# A helical minibinder against a YhbY family protein

The starting design is an 88-residue minibinder that rests its second and third helices against the strands of its target, a YhbY family RNA-binding protein from Candidatus Kinetoplastibacterium.

Target sequence: MYNTESKNQKHDKLKINSHKLKPIVTISYKGFTLPVHKEIDVALNAHELIKIKINIKEKTEKNEIVDKICNDLNCTLIKSIGRVIVIYRENI

Starting design: QKKESEEERKKFEKVVKEVEEINKKFKKFAKKNPDKLKKKKKLFEDLLDLFKEAKKEKDLEAMEIVARIMKRLLRRAEKKFGLEELQQ

Predicted complex (target, then binder):
Amino acid sequence: MYNTESKNQKHDKLKINSHKLKPIVTISYKGFTLPVHKEIDVALNAHELIKIKINIKEKTEKNEIVDKICNDLNCTLIKSIGRVIVIYRENI
Amino acid sequence: QKKESEEERKKFEKVVKEVEEINKKFKKFAKKNPDKLKKKKKLFEDLLDLFKEAKKEKDLEAMEIVARIMKRLLRRAEKKFGLEELQQ
Repeated sequence: MYNTESKNQKHDKLKINSHKLKPIVTISYKGFTLPVHKEIDVALNAHELIKIKINIKEKTEKNEIVDKICNDLNCTLIKSIGRVIVIYRENI
Repeated sequence: QKKESEEERKKFEKVVKEVEEINKKFKKFAKKNPDKLKKKKKLFEDLLDLFKEAKKEKDLEAMEIVARIMKRLLRRAEKKFGLEELQQ
């Protein structure tokens, strides 16, 4: 059986990871559901600073979801760039 | 309007200086305690990168939020490792 991880695959992974935080959690058109809430909470506990991709095109609905995330999870919105937000919650 | 533009310029310059000072202090602290800040070093570096991105965009609100977080992290690191140094 071949080792399928080539030099090119490692290079591509390092390139992606070395420059930007990638989204850990994606919110689909179904919105901020209870499973999504749990997933974000776990990610904040593990990493404190995370990116979330919000695949919702309607701007008002996206903003309402962002507000609800920050209120429910007691986290801080740092930036919003298109469909991606950066949030922070310090572990105590 | 001129006063508002000057006030915004002063806030921008103030937060840039503050983050520069915070980063200098963190680097000095990390040099003294290289193994004690491993996880927080990455977080601090990611925050600094985020600050630089916000600065390029002239996003003063994001800059101030990141600076506040970085300042809090530095103070908590100084508090925690000051206690450990006393025990040694």

On helix 2 of the binder, Leu43 packs against the target's Glu48, Leu49 and Tyr88, Leu47 against its Leu49, and Leu50 against its Ile78. From helix 3, Ile65 and Ile69 also meet target Ile78. Salt bridges surround these contacts: binder Lys40 pairs with target Glu48, binder Glu57 and Asp59 with target Lys79, and binder Arg72 and Arg76 with target Glu90.

All structures and effects here come from computation, not experiment. Every substitution is in the binder, and each variant is built on, and compared with, the best design so far.

## Along helices 2 and 3

Problem: Is the variant with aspartate in place of Glu45 and glutamine in place of Asp46 predicted to strengthen or weaken binding?

Solution: It is predicted to strengthen it, and both substitutions are carried forward. Position 45 has no stable target contact either way, and position 46 only grazes target Leu21 and Leu49, before and after. Removing a charge beside two leucines may help, but the contacts show no cause, and neither substitution can take the credit alone.

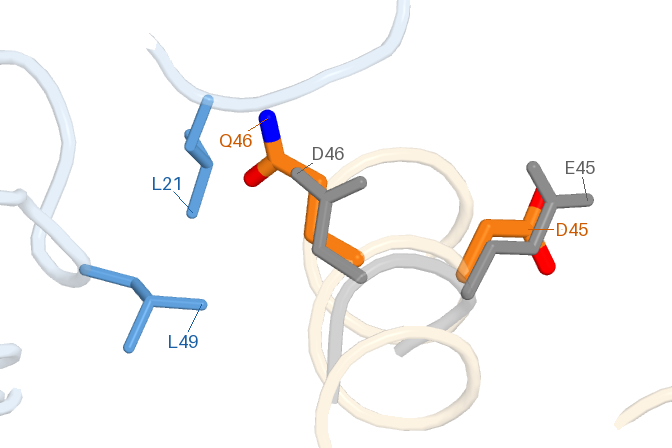
Aspartate in place of Glu45 and glutamine in place of Asp46, near target Leu21 and Leu49, with old side chains gray, new ones orange and target residues blue. In every panel, a dashed line is a polar contact in that particular model; some don't hold up in repeat predictions, and the text doesn't count them.

Problem: Would I regret ordering methionine in place of Ala67?

Solution: Not really; predicted binding is about the same. Neither side chain on helix 3 holds on to the target, and added packing between binder Arg72 and target Glu90 brings no clear benefit. Alanine stays.

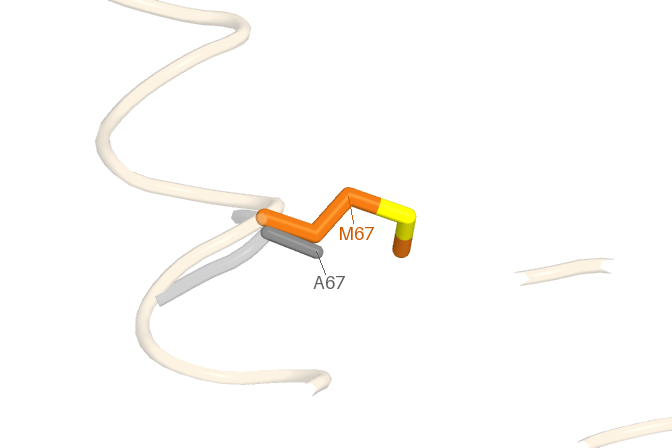
Methionine in place of Ala67, with no target residue close enough to draw.

Problem: What is the call on valine in place of Leu47: keep, cut or indifferent?

Solution: Cut; predicted binding is far worse. Leucine packs against target Leu49, which the shorter valine hardly reaches. Binder Ala62 also loses target Lys79. New contacts from binder Leu50 and Arg76 do not compensate, suggesting that leucine's reach helps seat helix 2.

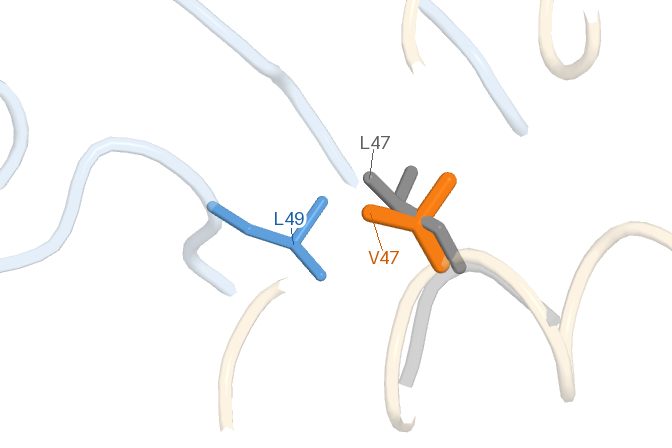
Valine in place of Leu47 beside target Leu49, with the old binder laid onto the new pose.

Problem: Can lysine in place of Leu43 be regarded as beneficial for engaging the target?

Solution: No, it is predicted to be highly detrimental, and it is dropped. Lysine keeps contact with target Glu48 and forms a salt bridge to it, but gives up leucine's packing on target Leu49 and Tyr88. Binder Lys40 meanwhile loses its own bridge to Glu48. The variant seems to sacrifice hydrophobic contact merely to swap one ion pair for another.

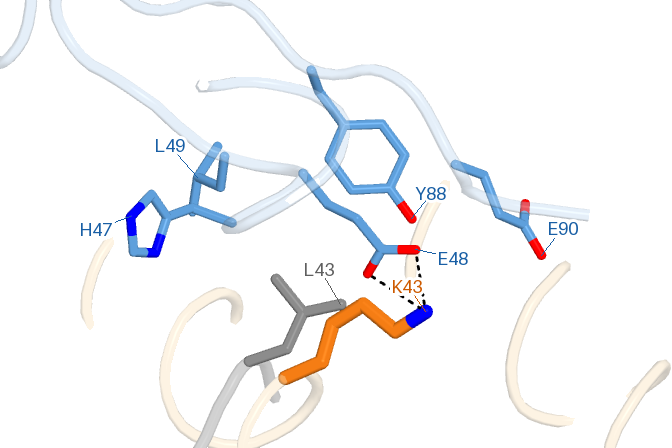
Lysine in place of Leu43, with target His47, Glu48, Leu49, Tyr88 and Glu90.

Problem: Are phenylalanine in place of Leu47 and glutamine in place of Ala54 predicted to strengthen or weaken binding?

Solution: They are predicted to weaken it greatly, and both are discarded. Leu47 packs on target Leu49 and Ala54 skims target Lys79, but the variant cannot be placed on the target reliably, so its contacts are unknown. Either larger side chain could crowd the interface.

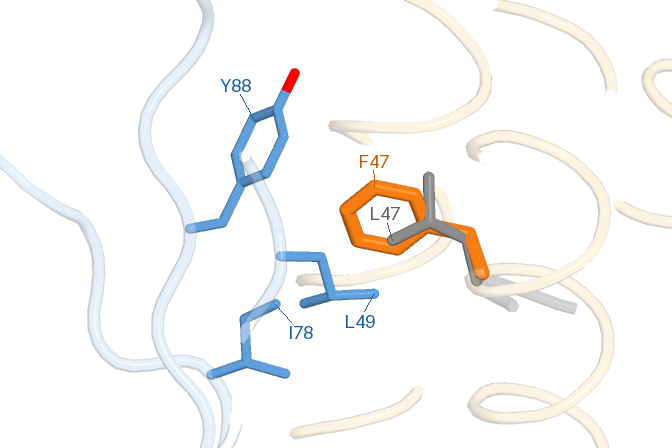
Phenylalanine in place of Leu47, with target Leu49, Ile78 and Tyr88.

## The far end of helix 3

Problem: Is histidine in place of Arg76 an order I would regret?

Solution: Probably; predicted binding gets worse, so arginine stays. Arginine lies against target Glu90 and forms a salt bridge with it, whereas histidine makes no lasting contact. Shorter and mostly uncharged, it likely cannot reach and hold the carboxylate.

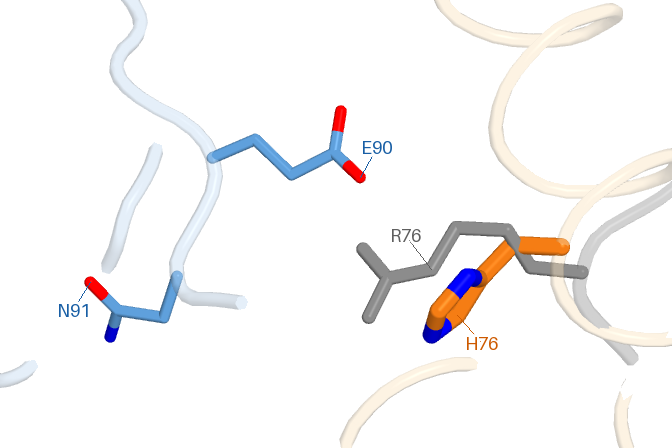
Histidine in place of Arg76, near target Glu90 and Asn91.

## The middle of helix 2

Problem: Keep, cut or indifferent on valine in place of Lys52?

Solution: Keep; predicted binding improves, and this becomes the best design so far. Lysine has no stable partner, while valine packs against Leu14 and Ile16 in a target loop. Helix 1 joins in, with binder Val19 and Glu20 meeting target Leu14, and binder Gln46 gains target His19. Replacing a charge with a small hydrophobic group appears to give this loop a surface to settle on.

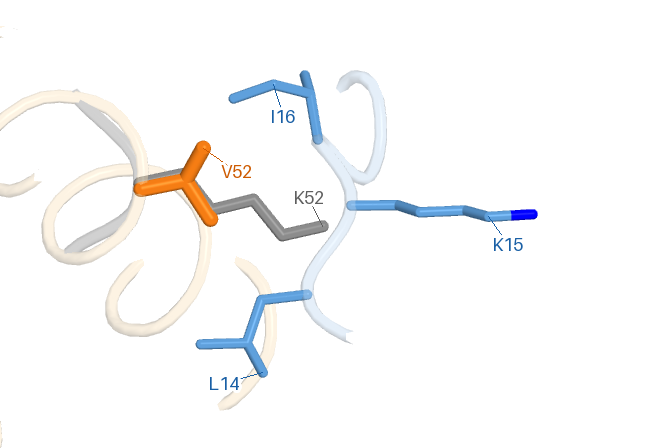
Valine in place of Lys52, with target Leu14, Lys15 and Ile16, and the old binder laid onto the new pose.

Problem: Does valine in place of Leu50 count as beneficial for engaging the target?

Solution: Yes, it is predicted to be beneficial, and it is carried forward. Leucine at this stage packs on target Leu49 and Val86; valine packs on Val86 and Lys79. Binder Glu53 gains salt bridges to target Lys51 and Lys79, and binder Gln46 moves from target His19 to Leu21. A somewhat smaller side chain may let the helix settle closer while still filling the space.

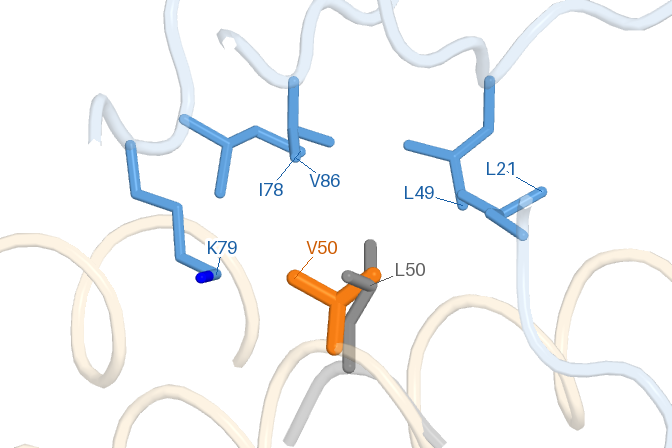
Valine in place of Leu50, among target Leu21, Leu49, Ile78, Lys79 and Val86.

## Helix 1 and the start of helix 2

Problem: Is arginine in place of Lys39 predicted to strengthen or weaken binding?

Solution: Neither; predicted binding stays about the same, and lysine remains. The charge is conserved, and neither residue engages the target steadily.

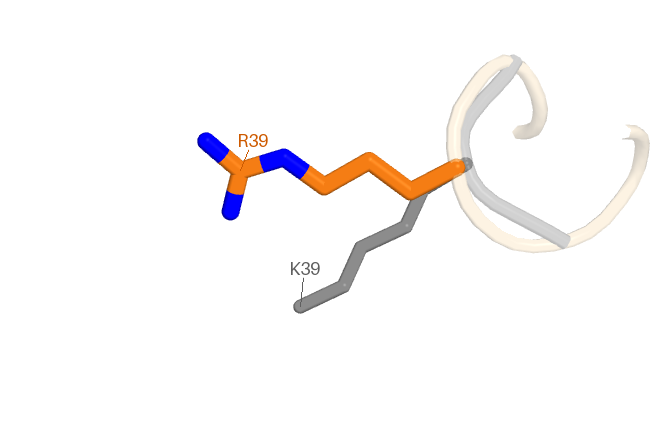
Arginine in place of Lys39, with no target residue near enough to show.

Problem: Would ordering glutamate in place of Arg9 give me cause for regret?

Solution: Not really; modelled binding hardly changes, and arginine remains. This helix 1 position has no persistent target contact with either charge, which probably explains why the reversal is tolerated.

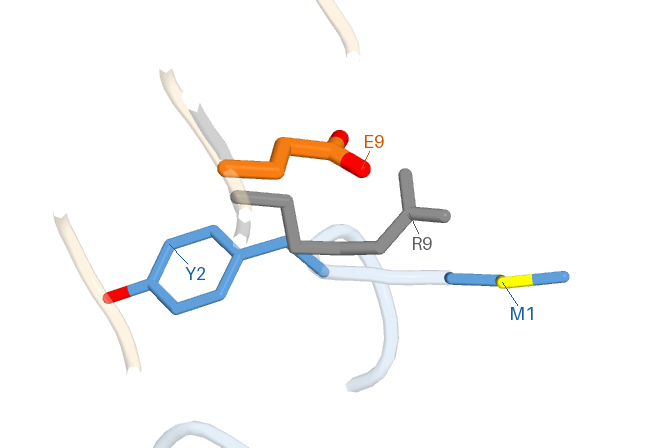
Glutamate in place of Arg9, with target Met1 and Tyr2.

Problem: What is the call on alanine in place of Glu20 together with arginine in place of Lys40?

Solution: Indifferent; predicted binding is flat, and neither is adopted. Alanine loses glutamate's packing on target Lys13 and Leu14, and arginine loses lysine's salt bridge to target Glu48. Binder Leu73 gains contact with target Glu90. Both lost interactions look dispensable, though that gain could mask a cost.

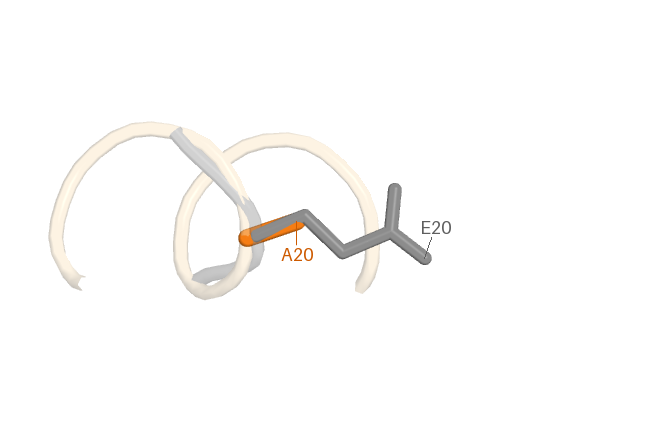
Alanine in place of Glu20, with the old binder laid onto the new pose and no target residue close enough to draw.

## Helix 3 and the flanks of helix 2

Problem: Can isoleucine in place of Leu73 be considered beneficial?

Solution: No, it is predicted to be inconsequential, so leucine stays. Leucine only brushes target Tyr88 and Glu90, and isoleucine brushes Tyr88 alone. There is little packing here to disturb.

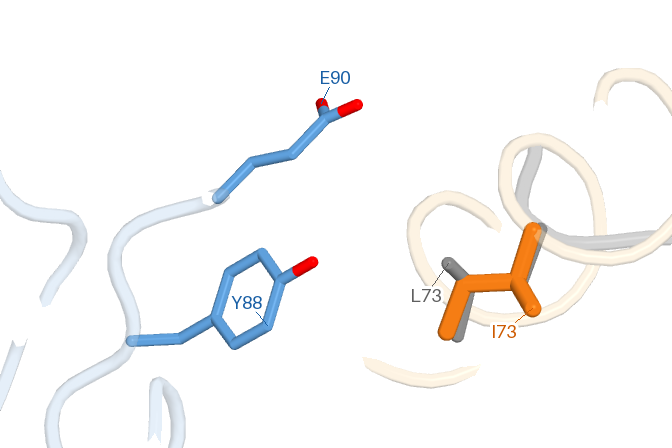
Isoleucine in place of Leu73, near target Tyr88 and Glu90.

Problem: Is glutamine in place of Arg76 predicted to strengthen or weaken binding?

Solution: Neither; predicted binding is much the same, and arginine is retained. The salt bridge to target Glu90 becomes a hydrogen bond, while binder Glu20 loses target Lys13. Histidine, tried on an earlier design, lost Glu90 altogether, so a polar link may matter more here than a positive charge.

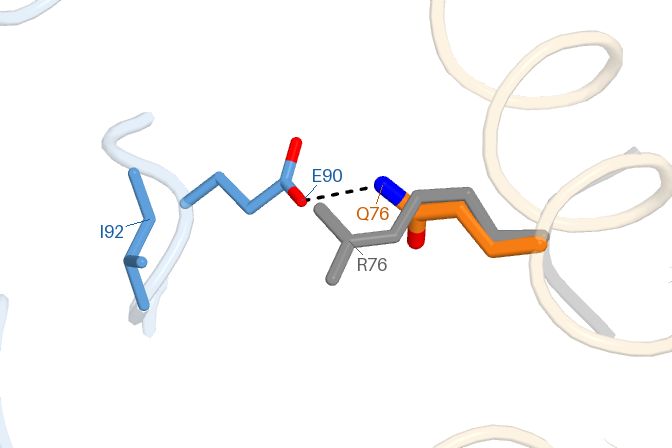
Glutamine in place of Arg76, near target Glu90 and Ile92.

Problem: Would I regret ordering glutamate in place of Asp49 with leucine in place of Ile65?

Solution: Not really; predicted binding holds level, and neither is taken up. Aspartate packs on target Asn17 and hydrogen-bonds to its backbone; the longer glutamate does the same with target Lys20. Leucine keeps isoleucine's contact with target Ile78 and adds Thr76. Each seems to do an equivalent job.

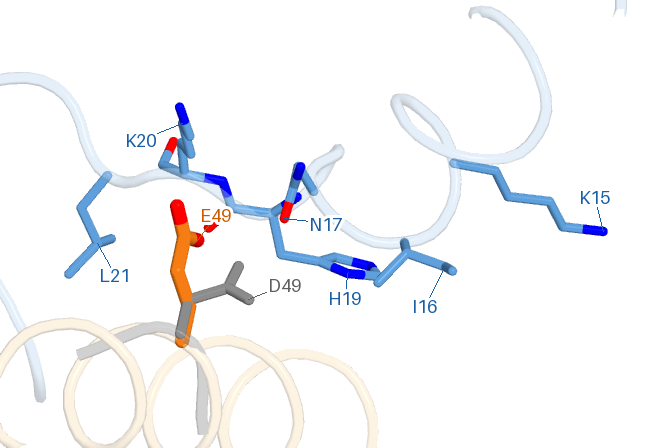
Glutamate in place of Asp49, with target Lys15, Ile16, Asn17, His19, Lys20 and Leu21.

Problem: Keep, cut or indifferent on tyrosine in place of Lys40 and arginine in place of Lys58?

Solution: Indifferent; predicted binding is flat, so both lysines stay. Tyrosine gives up the salt bridge to target Glu48, and loop position 58 stays out of steady contact. Binder Arg76 now pairs with Glu48 and hydrogen-bonds to target Tyr88, which binder Leu43 no longer packs against. These exchanges may cancel out.

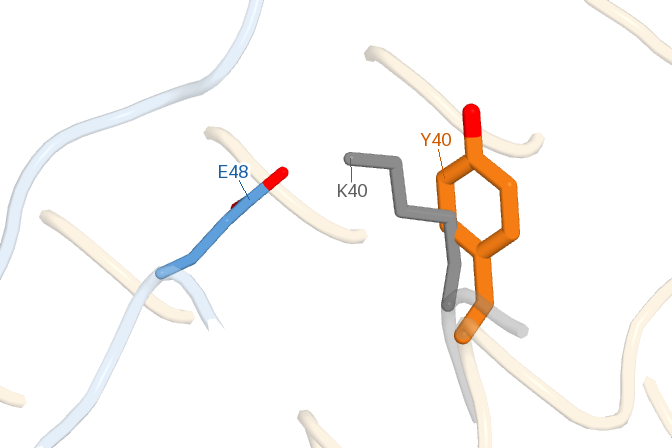
Tyrosine in place of Lys40, near target Glu48.

Problem: Can serine in place of Glu64 and methionine in place of Leu73 be regarded as beneficial?

Solution: No, the pair is predicted to make little difference and is set aside. Position 64 has no stable partner either way, and methionine loses leucine's faint contact with target Tyr88 and Glu90. Binder Asp45 and Gln46 gain target His19 as binder Leu43 loses Tyr88, apparently an even trade.

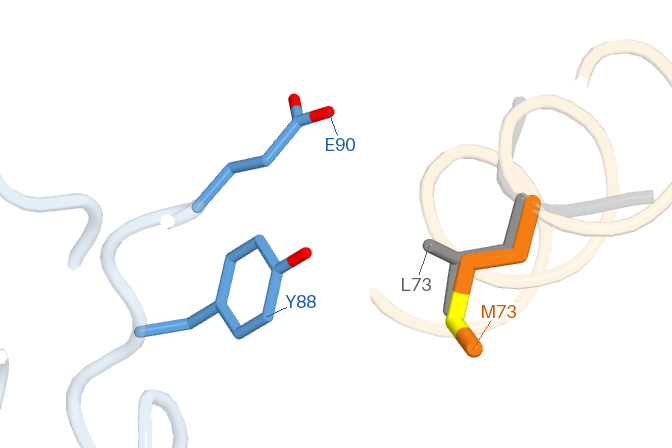
Methionine in place of Leu73, with target Tyr88 and Glu90.

## Facing the target's strands

Problem: Are alanine in place of Val50 and isoleucine in place of Leu73 predicted to strengthen or weaken binding?

Solution: They are predicted to weaken it sharply, and both are dropped. Valine packs on target Lys79 and Val86, but alanine scarcely meets Lys79 and misses Val86. Binder Ala62 also loses target Lys79, and binder Glu20 loses target Lys13. Isoleucine again only brushes target Tyr88 and was neutral alone, which points to alanine. Position 50 seems to have a preferred size, with leucine somewhat large and alanine much too small.

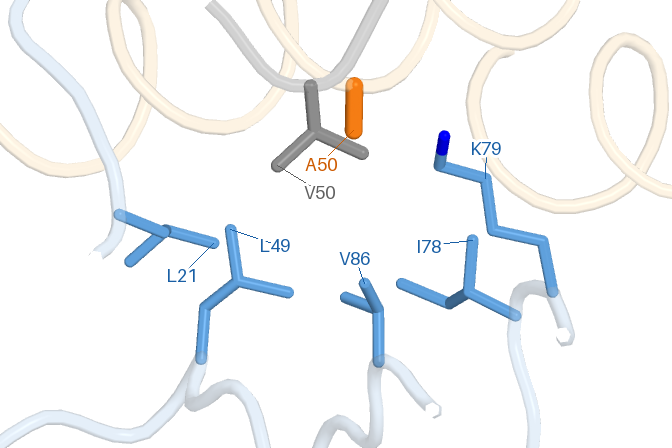
Alanine in place of Val50, among target Leu21, Leu49, Ile78, Lys79 and Val86.

Problem: Is arginine in place of Ile69 something I would regret ordering?

Solution: Probably; predicted binding gets much worse, and isoleucine stays. Isoleucine packs on target Ile78 and Tyr88. Arginine keeps Tyr88 and hydrogen-bonds to target Thr76, but abandons Ile78. Neither that bond nor new contacts from binder Asp45 and Gln46 to target His19 seem to repay placing a charge on a hydrophobic patch.

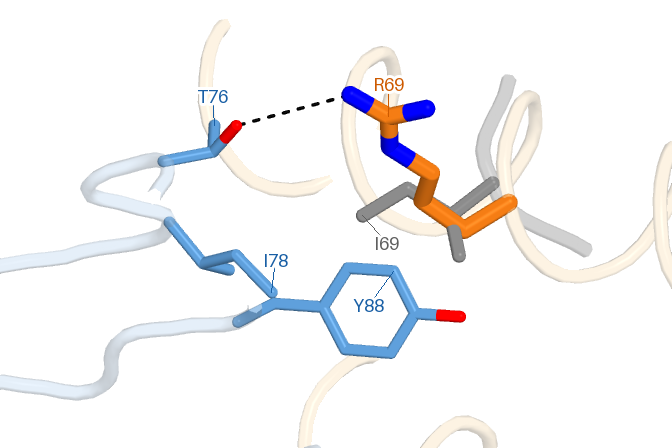
Arginine in place of Ile69, with target Thr76, Ile78 and Tyr88.

## The whole interface

The best design overall carries aspartate in place of Glu45, glutamine in place of Asp46, valine in place of Leu50 and valine in place of Lys52. Its predicted binding is far better than that of the starting design, and its interface is modelled with confidence.

Final design: QKKESEEERKKFEKVVKEVEEINKKFKKFAKKNPDKLKKKKKLFDQLLDVFVEAKKEKDLEAMEIVARIMKRLLRRAEKKFGLEELQQ

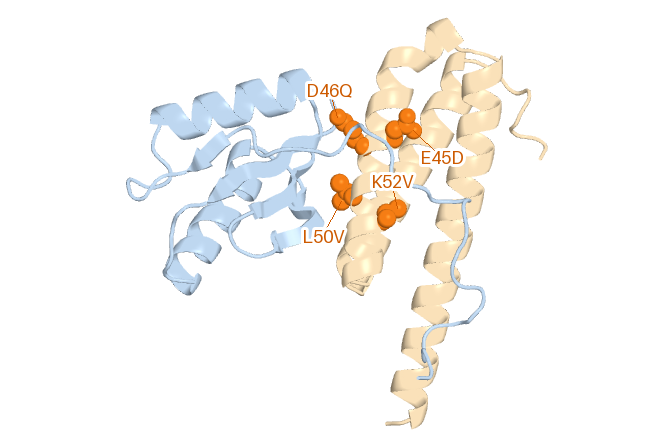
The final complex, with the target pale blue, the binder pale orange and the side chains that differ from the start as orange spheres.

The predictions favor a closely fitted aliphatic centre on the binder: leucines at 43 and 47 against target Leu49, valine at 50 against target Val86 and Lys79, and isoleucine at 69 against target Ile78 and Tyr88. They also favor valine at 52, which meets the target's Leu14 and Ile16, with binder Val19, Leu48 and Phe51 adding to the packing on Leu14. Aspartate at 45 and glutamine at 46 are favored as a pair.

Around this centre, binder Glu53 pairs with target Lys51 and Lys79, and binder Glu57 with Lys79, though neither glutamate is varied here. Binder position 76 appears to need a long polar side chain that reaches target Glu90, while positions 40 and 73 are more forgiving. The predictions argue against charged residues at binder positions 43 and 69, histidine at 76, enlarging 47 and 54 together, and shrinking 47 to valine or 50 to alanine.